The surface this binder covers belongs to large ribosomal subunit protein uL13 from Candidatus Roizmanbacteria. It combines helices, a short strand and a loop, and it mixes aliphatic and aromatic side chains with charged ones. The binder is an 80-residue helical minibinder.

Target sequence: MSNLTKITKPISVTDIQQAWHLVDMKGKVLGRELPRISTLLQGKHKPTYVPNIDSGDYVVVINASHLLLTGDKMNTKMYDHFSGYPGGLKKTKASDLLEHSPARMVVNGVGGMLPKNKLRDKRLARLFVFADDKHPYTAEFAKK

Starting binder sequence: DLINIYVDAAERQSDAYAKSVSPRKLAEVKASIIRDLLRARRKREESDDDSDEKEGQIEALQIMINEPTKRFNAALRQAQ

Modelled complex:
Amino acid sequence: MSNLTKITKPISVTDIQQAWHLVDMKGKVLGRELPRISTLLQGKHKPTYVPNIDSGDYVVVINASHLLLTGDKMNTKMYDHFSGYPGGLKKTKASDLLEHSPARMVVNGVGGMLPKNKLRDKRLARLFVFADDKHPYTAEFAKK
Amino acid sequence: DLINIYVDAAERQSDAYAKSVSPRKLAEVKASIIRDLLRARRKREESDDDSDEKEGQIEALQIMINEPTKRFNAALRQAQ
Repeated sequence: MSNLTKITKPISVTDIQQAWHLVDMKGKVLGRELPRISTLLQGKHKPTYVPNIDSGDYVVVINASHLLLTGDKMNTKMYDHFSGYPGGLKKTKASDLLEHSPARMVVNGVGGMLPKNKLRDKRLARLFVFADDKHPYTAEFAKK
Repeated sequence: DLINIYVDAAERQSDAYAKSVSPRKLAEVKASIIRDLLRARRKREESDDDSDEKEGQIEALQIMINEPTKRFNAALRQAQ
């Protein structure tokens, strides 16, 4: 039986400070905001960035239902969605996905911008996406 | 796989806040999200998969569980 008895000695774990960032997608092109979101989730904006330490920040995305795509992509871009079992691939047009699940558009886009390593899912777990401007993290942005 | 769990949790929270549901209803939504995340974490922990992705996914699910729990406790205190 495996357990967590292995000793890990992470450097500066007690000193890791994680900030909260607000990204308002209203009137913003998704592809232009994804690199910024990815950078914040990875912690690459910090001078103390180290690739193998999970020190990224929290990102709250609002107004995801108002995001824009360039060109005719709203009508032509297709998104893949697995239904949670092998062989359950589904494809959804961007305009339909935006209507029903704008969060999936943002999360899938950010996931594609993150390095595919063991930290990827932890970084995605700090991404919170909301369709409009109402969210439960207002206190995190007012705090000093 | 985990993306579906992330999106489902985000959509349920966003929908509850957009509809201005009561504090009691918000707590019920958060409790159901936490319950589903705990089930997903246990399922991932019990898998025979020994990949590096497994460890990262379990830690990610724990992060997702911790945040709703903190928000739930704060919401209860404010709704008092």

Every structure and outcome here is a computed prediction, and none has been tested by experiment. Each round makes one or two substitutions in the working design, meaning the best design so far, and is judged against it. The starting binder has no reliably predicted position on the target.

Round 1 makes Gln57Leu, in the binder's third helix, and predicted binding strength is lower than for the working design. Leucine gives up the amide's hydrogen-bonding ability, but neither version docks reliably, so contacts cannot explain the loss.

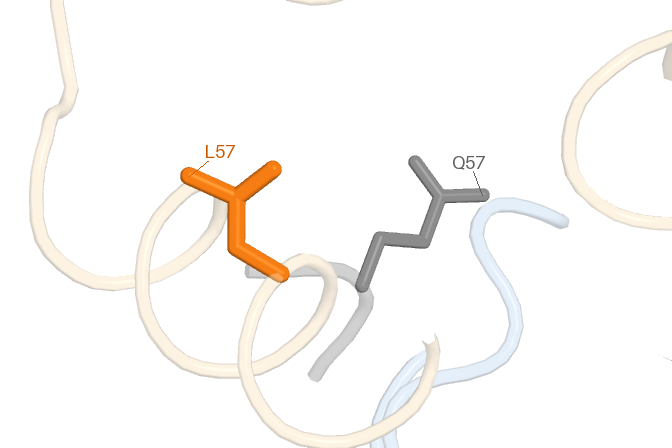
Gln57Leu is shown with the old side chain gray and the new one orange; target residues, blue in close-ups, are too distant to be drawn here. Dashes in these pictures mark polar contacts in a single prediction; the text follows the consensus of the predictions, so the two can differ.

Round 2 makes Tyr6Ile, in the first helix, and the binder is expected to be inferior to the working design. An aromatic ring gives way to a smaller branched side chain, and the binder's placement remains uncertain.

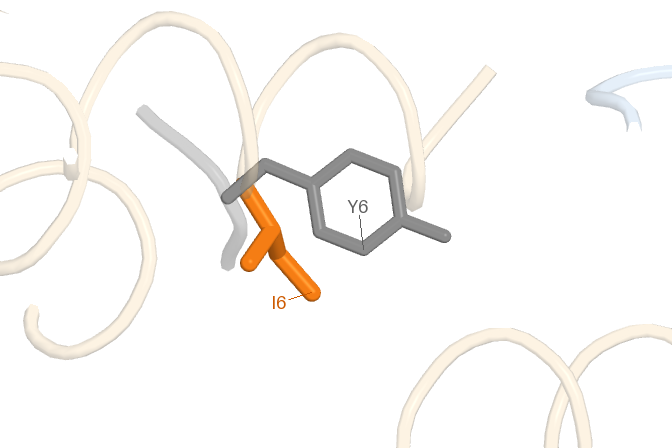
Tyr6Ile is shown with no target residue near enough to draw.

In round 3, Ser20Asp/Ala60Tyr is predicted to hurt binding. It adds a negative charge to a binder loop and a bulky ring to the third helix. We cannot tell which is responsible.

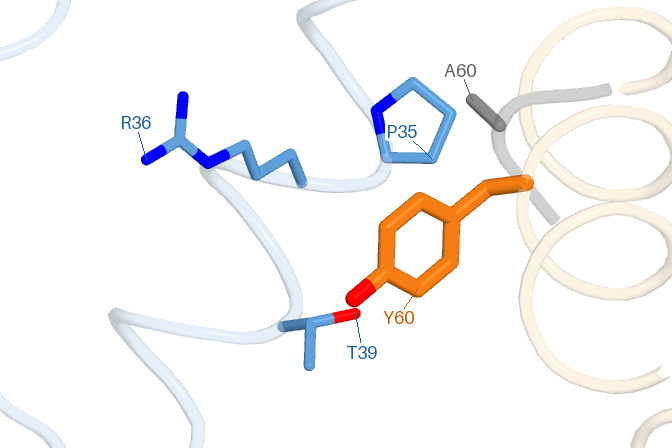
Ala60Tyr is shown with target Pro35, Arg36 and Thr39.

Round 4 makes Ala10Glu, and computed binding strength falls below that of the working design. The first helix acquires a long acidic side chain, but no dependable arrangement of the two proteins emerges.

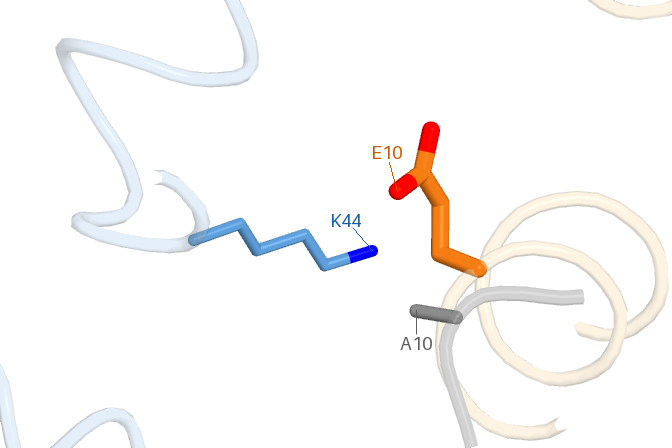
Ala10Glu is shown with target Lys44.

In round 5, Glu67Val is expected to make an inferior binder. Valine removes a charge from the third helix and generally suits helices less well than glutamate, though we have no trustworthy contacts to interpret.

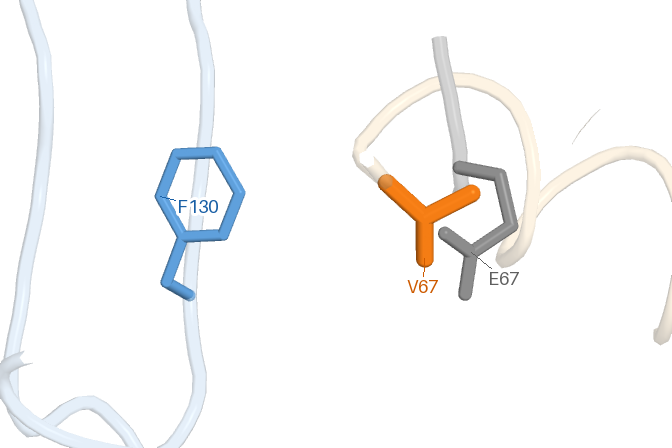
Glu67Val is shown with target Phe130.

In round 6, Asn4Phe/Ser14Ala hurts predicted binding. Two polar side chains on the first helix become nonpolar, and the binder still finds no definite site.

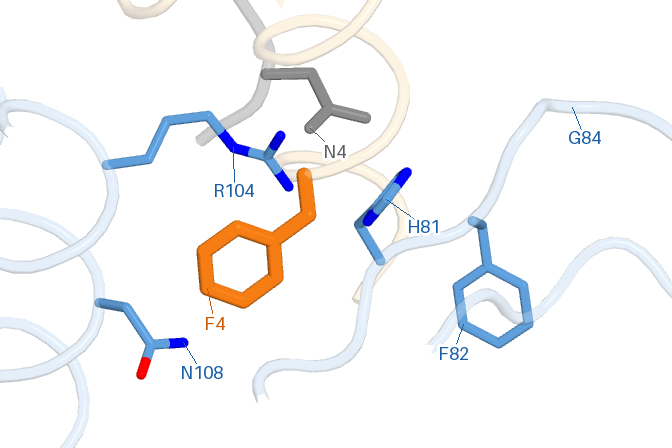
Asn4Phe is shown with target His81, Phe82, Gly84, Arg104 and Asn108.

Round 7 makes Val7Trp, and modelled binding is weaker than for the working design. Tryptophan offers the first helix more hydrophobic area, yet the docking stays unresolved. The starting sequence is still the working design.

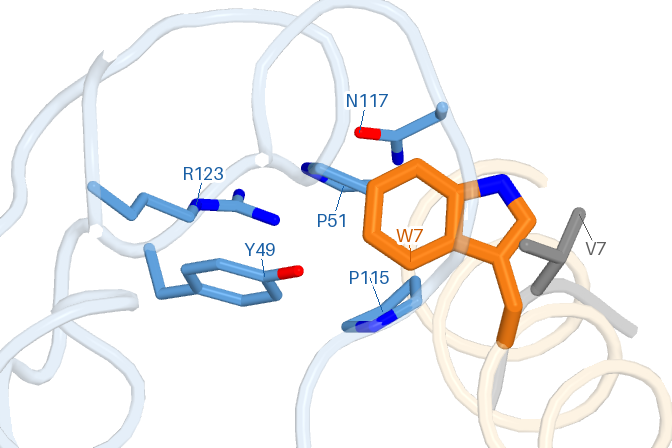
Val7Trp is shown with target Tyr49, Pro51, Pro115, Asn117 and Arg123.

In round 8, Ala10Asn/Lys70Arg is expected to make the binder superior to the working design. There is now a credible interface. On the first helix, Asn10 rests against target Phe128 and hydrogen bonds to the backbone of Val129, both in a strand. On the third helix, Arg70 only grazes target Glu140. An amide can pair with a strand's backbone as alanine's methyl group cannot, which may help position the binder, but neither substitution is tested alone. Both are carried forward.

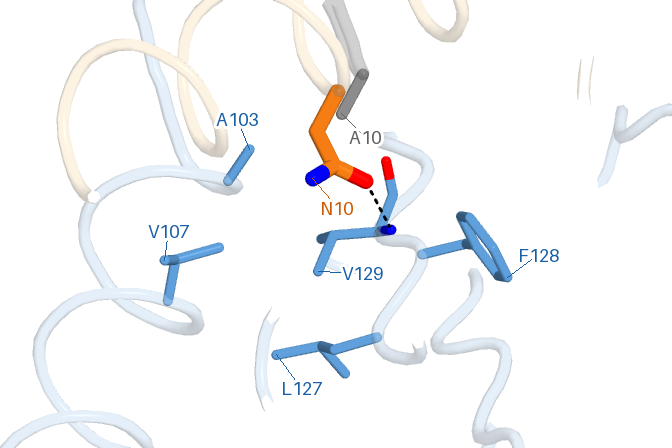
Ala10Asn is shown with target Ala103, Val107, Leu127, Phe128 and Val129.

Round 9 makes Tyr6Ile in this new background, and the change greatly helps predicted binding. The binder's tyrosine lies against target Asp121 and Leu124, hydrogen bonding to both the side chain and backbone of Asp121. Isoleucine keeps only the Leu124 contact, while elsewhere binder Asp8 gains a salt bridge to target Arg104.

A compact aliphatic group plausibly fits against this leucine well enough to outweigh the lost hydrogen bonds. The same substitution loses in round 2, so its benefit appears to depend on the interface established in round 8. Ile6 joins the working design.

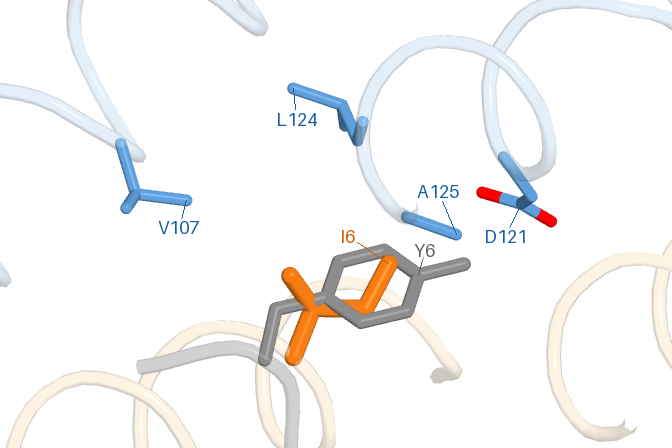
Tyr6Ile is shown with target Val107, Asp121, Leu124 and Ala125.

Round 10 makes Asp52Phe, in the third helix, and predicted binding strength is about level with the working design. Phenylalanine leans on target Lys118, which aspartate only brushes, and binder Ala18 gains a backbone hydrogen bond to target Lys134. However, binder Asp8 and Glu11 lose their salt bridges to target Arg104, binder Tyr17 leaves target Phe130, and binder Asp1 approaches the like charge of target Asp121. Gains and losses may cancel, and Asp52 stays.

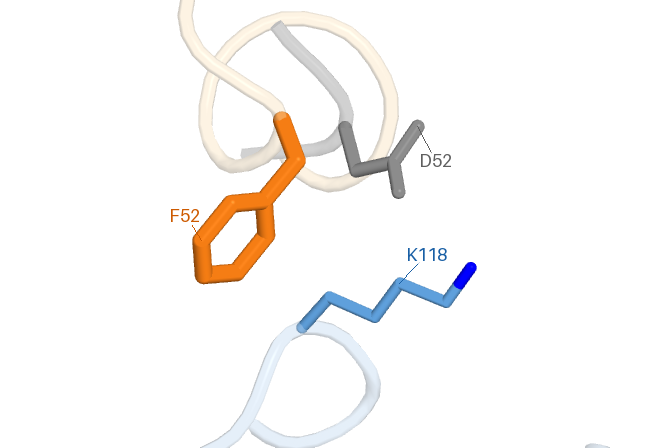
Asp52Phe is shown with target Lys118.

In round 11, Ile6Asp/Tyr17Leu is expected to make a far inferior binder. In the working design, Ile6 touches target Leu124, and Tyr17, further along the first helix, nestles among target Phe130, Lys134, His135 and Pro136. The variant can no longer be placed reliably. A charge beside leucine and the loss of a broad aromatic ring could each be costly, but their shares cannot be separated. Both substitutions are dropped.

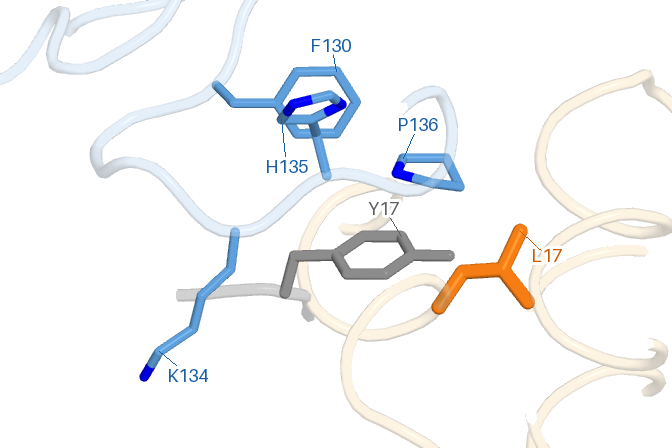
Tyr17Leu is shown with target Phe130, Lys134, His135 and Pro136.

In round 12, Ser14Ala/Glu67Leu is predicted to hurt binding. Binder Ala14 still touches target Phe130 but lacks serine's hydrogen bond to the Ala131 backbone. Binder Glu67 contacts target Trp20 and Tyr137 and hydrogen bonds to the latter, whereas leucine meets Phe128 instead. The salt bridges to target Arg104 also disappear. Nonpolar contact apparently fails to repay the lost polar pairings, and the pair is discarded.

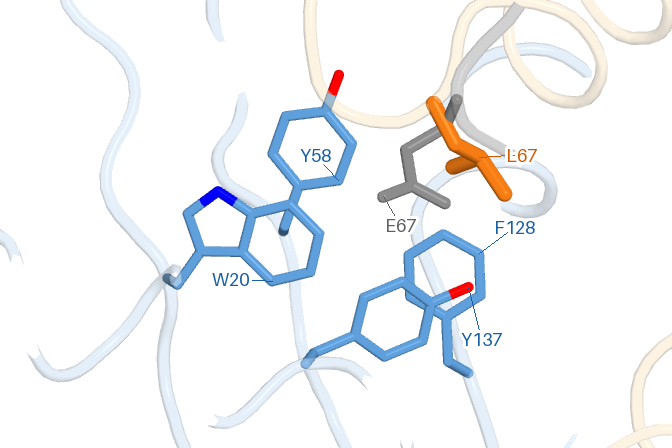
Glu67Leu is shown with target Trp20, Tyr58, Phe128 and Tyr137.

Round 13 makes Pro68Ser, and computed binding strength is higher than for the working design. Neither residue keeps steady contact with the target, and binder Asp8 and Glu11 lose their salt bridges to target Arg104, so contacts do not explain the gain. Proline cannot donate a backbone hydrogen bond, and replacing it may let the third helix settle better. Ser68 is kept.

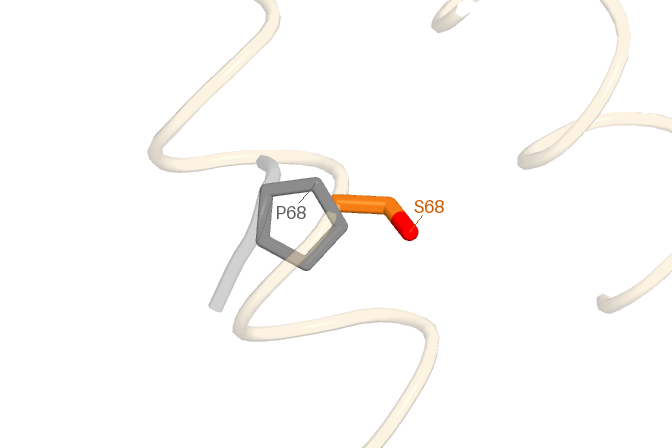
Pro68Ser is shown with no target residue near enough to draw.

In round 14, Arg71His is expected to make the binder superior to the working design. At this third-helix position, both side chains lie against target Pro136 and Tyr137, but histidine lacks arginine's hydrogen bond to the Pro136 backbone. Elsewhere, binder Gln57 gains a hydrogen bond to target Asp121, and binder Glu67 loses its packing against target Tyr137. The compact ring may suit this loop better, or the benefit may come from a shift along the helix. His71 is carried forward.

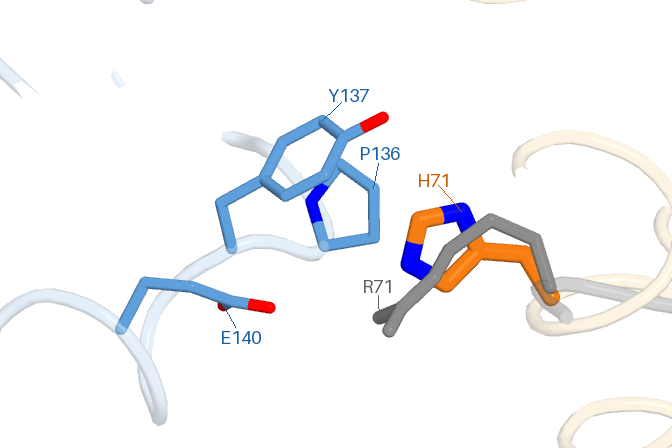
Arg71His is shown with target Pro136, Tyr137 and Glu140.

In round 15, Glu11Asp is roughly neutral for predicted binding. Either acid on the first helix touches and hydrogen bonds to target Ser101. Glutamate's salt bridge to target Arg104, present again in the working design, is absent with the shorter aspartate. Binder Ile6 gains contact with target Val107, while binder Ile3 parts from target Asn108 and binder Ala18 loses its backbone bond to target Lys134. The salt bridge looks dispensable, but with no net gain Glu11 stays.

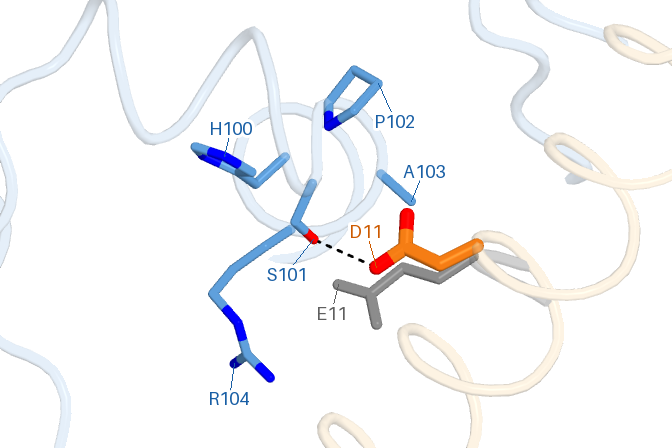
Glu11Asp is shown with target His100, Ser101, Pro102, Ala103 and Arg104.

Round 16 makes Ala18Glu, and modelled binding strength is about level with the working design. This first-helix position keeps its backbone hydrogen bond to target Lys134. Glutamate adds contact with target Asp132 but brings two negative charges together, which may offset the benefit. Ala18 stays.

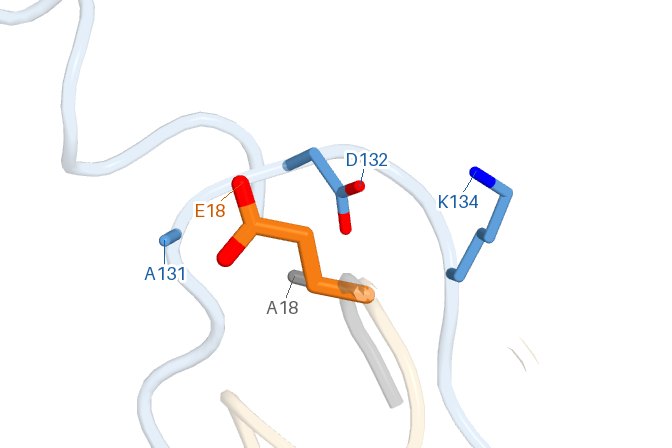
Ala18Glu is shown with target Ala131, Asp132 and Lys134.

The best design overall comes from round 14 and carries Tyr6Ile/Ala10Asn/Pro68Ser/Lys70Arg/Arg71His. It is predicted to bind far better than the start, and its interface is modelled with confidence.

Final binder sequence: DLINIIVDANERQSDAYAKSVSPRKLAEVKASIIRDLLRARRKREESDDDSDEKEGQIEALQIMINESTRHFNAALRQAQ

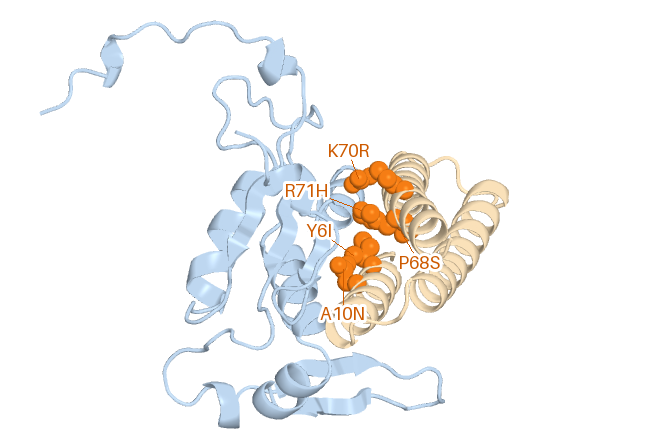
The final complex is shown with the target pale blue, the binder pale orange and the side chains that differ from the start as orange spheres.

The predictions favor a binder that lays two helices across this surface. On the first, compact hydrophobic side chains at positions 3, 6 and 7 cover target Val107 and Leu124, with the clearest evidence for Ile6 once the binder is docked. Small polar side chains, Asn10 and Ser14, bond to the target backbone at Val129 and Ala131, and aromatic Tyr17 covers target Phe130 and the following loop.

On the third helix, Gln57 bonds to target Asp121, acidic Glu59 pairs with target Lys122, and hydrophobic Ile63 and Met64 cover target Ala125, although none is varied in the docked binder. Further along, the favored design has Glu67 bonding to target Tyr137, serine in place of proline at 68, Arg70 now forming a salt bridge with target Glu140, and His71 against target Pro136 and Tyr137.

The predictions argue against combining a charge at binder position 6 with loss of the ring at 17, and against stripping the polar groups from 14 and 67 together. They show no clear reward for a ring at 52 or an acid at 18, and little dependence on salt bridges to target Arg104.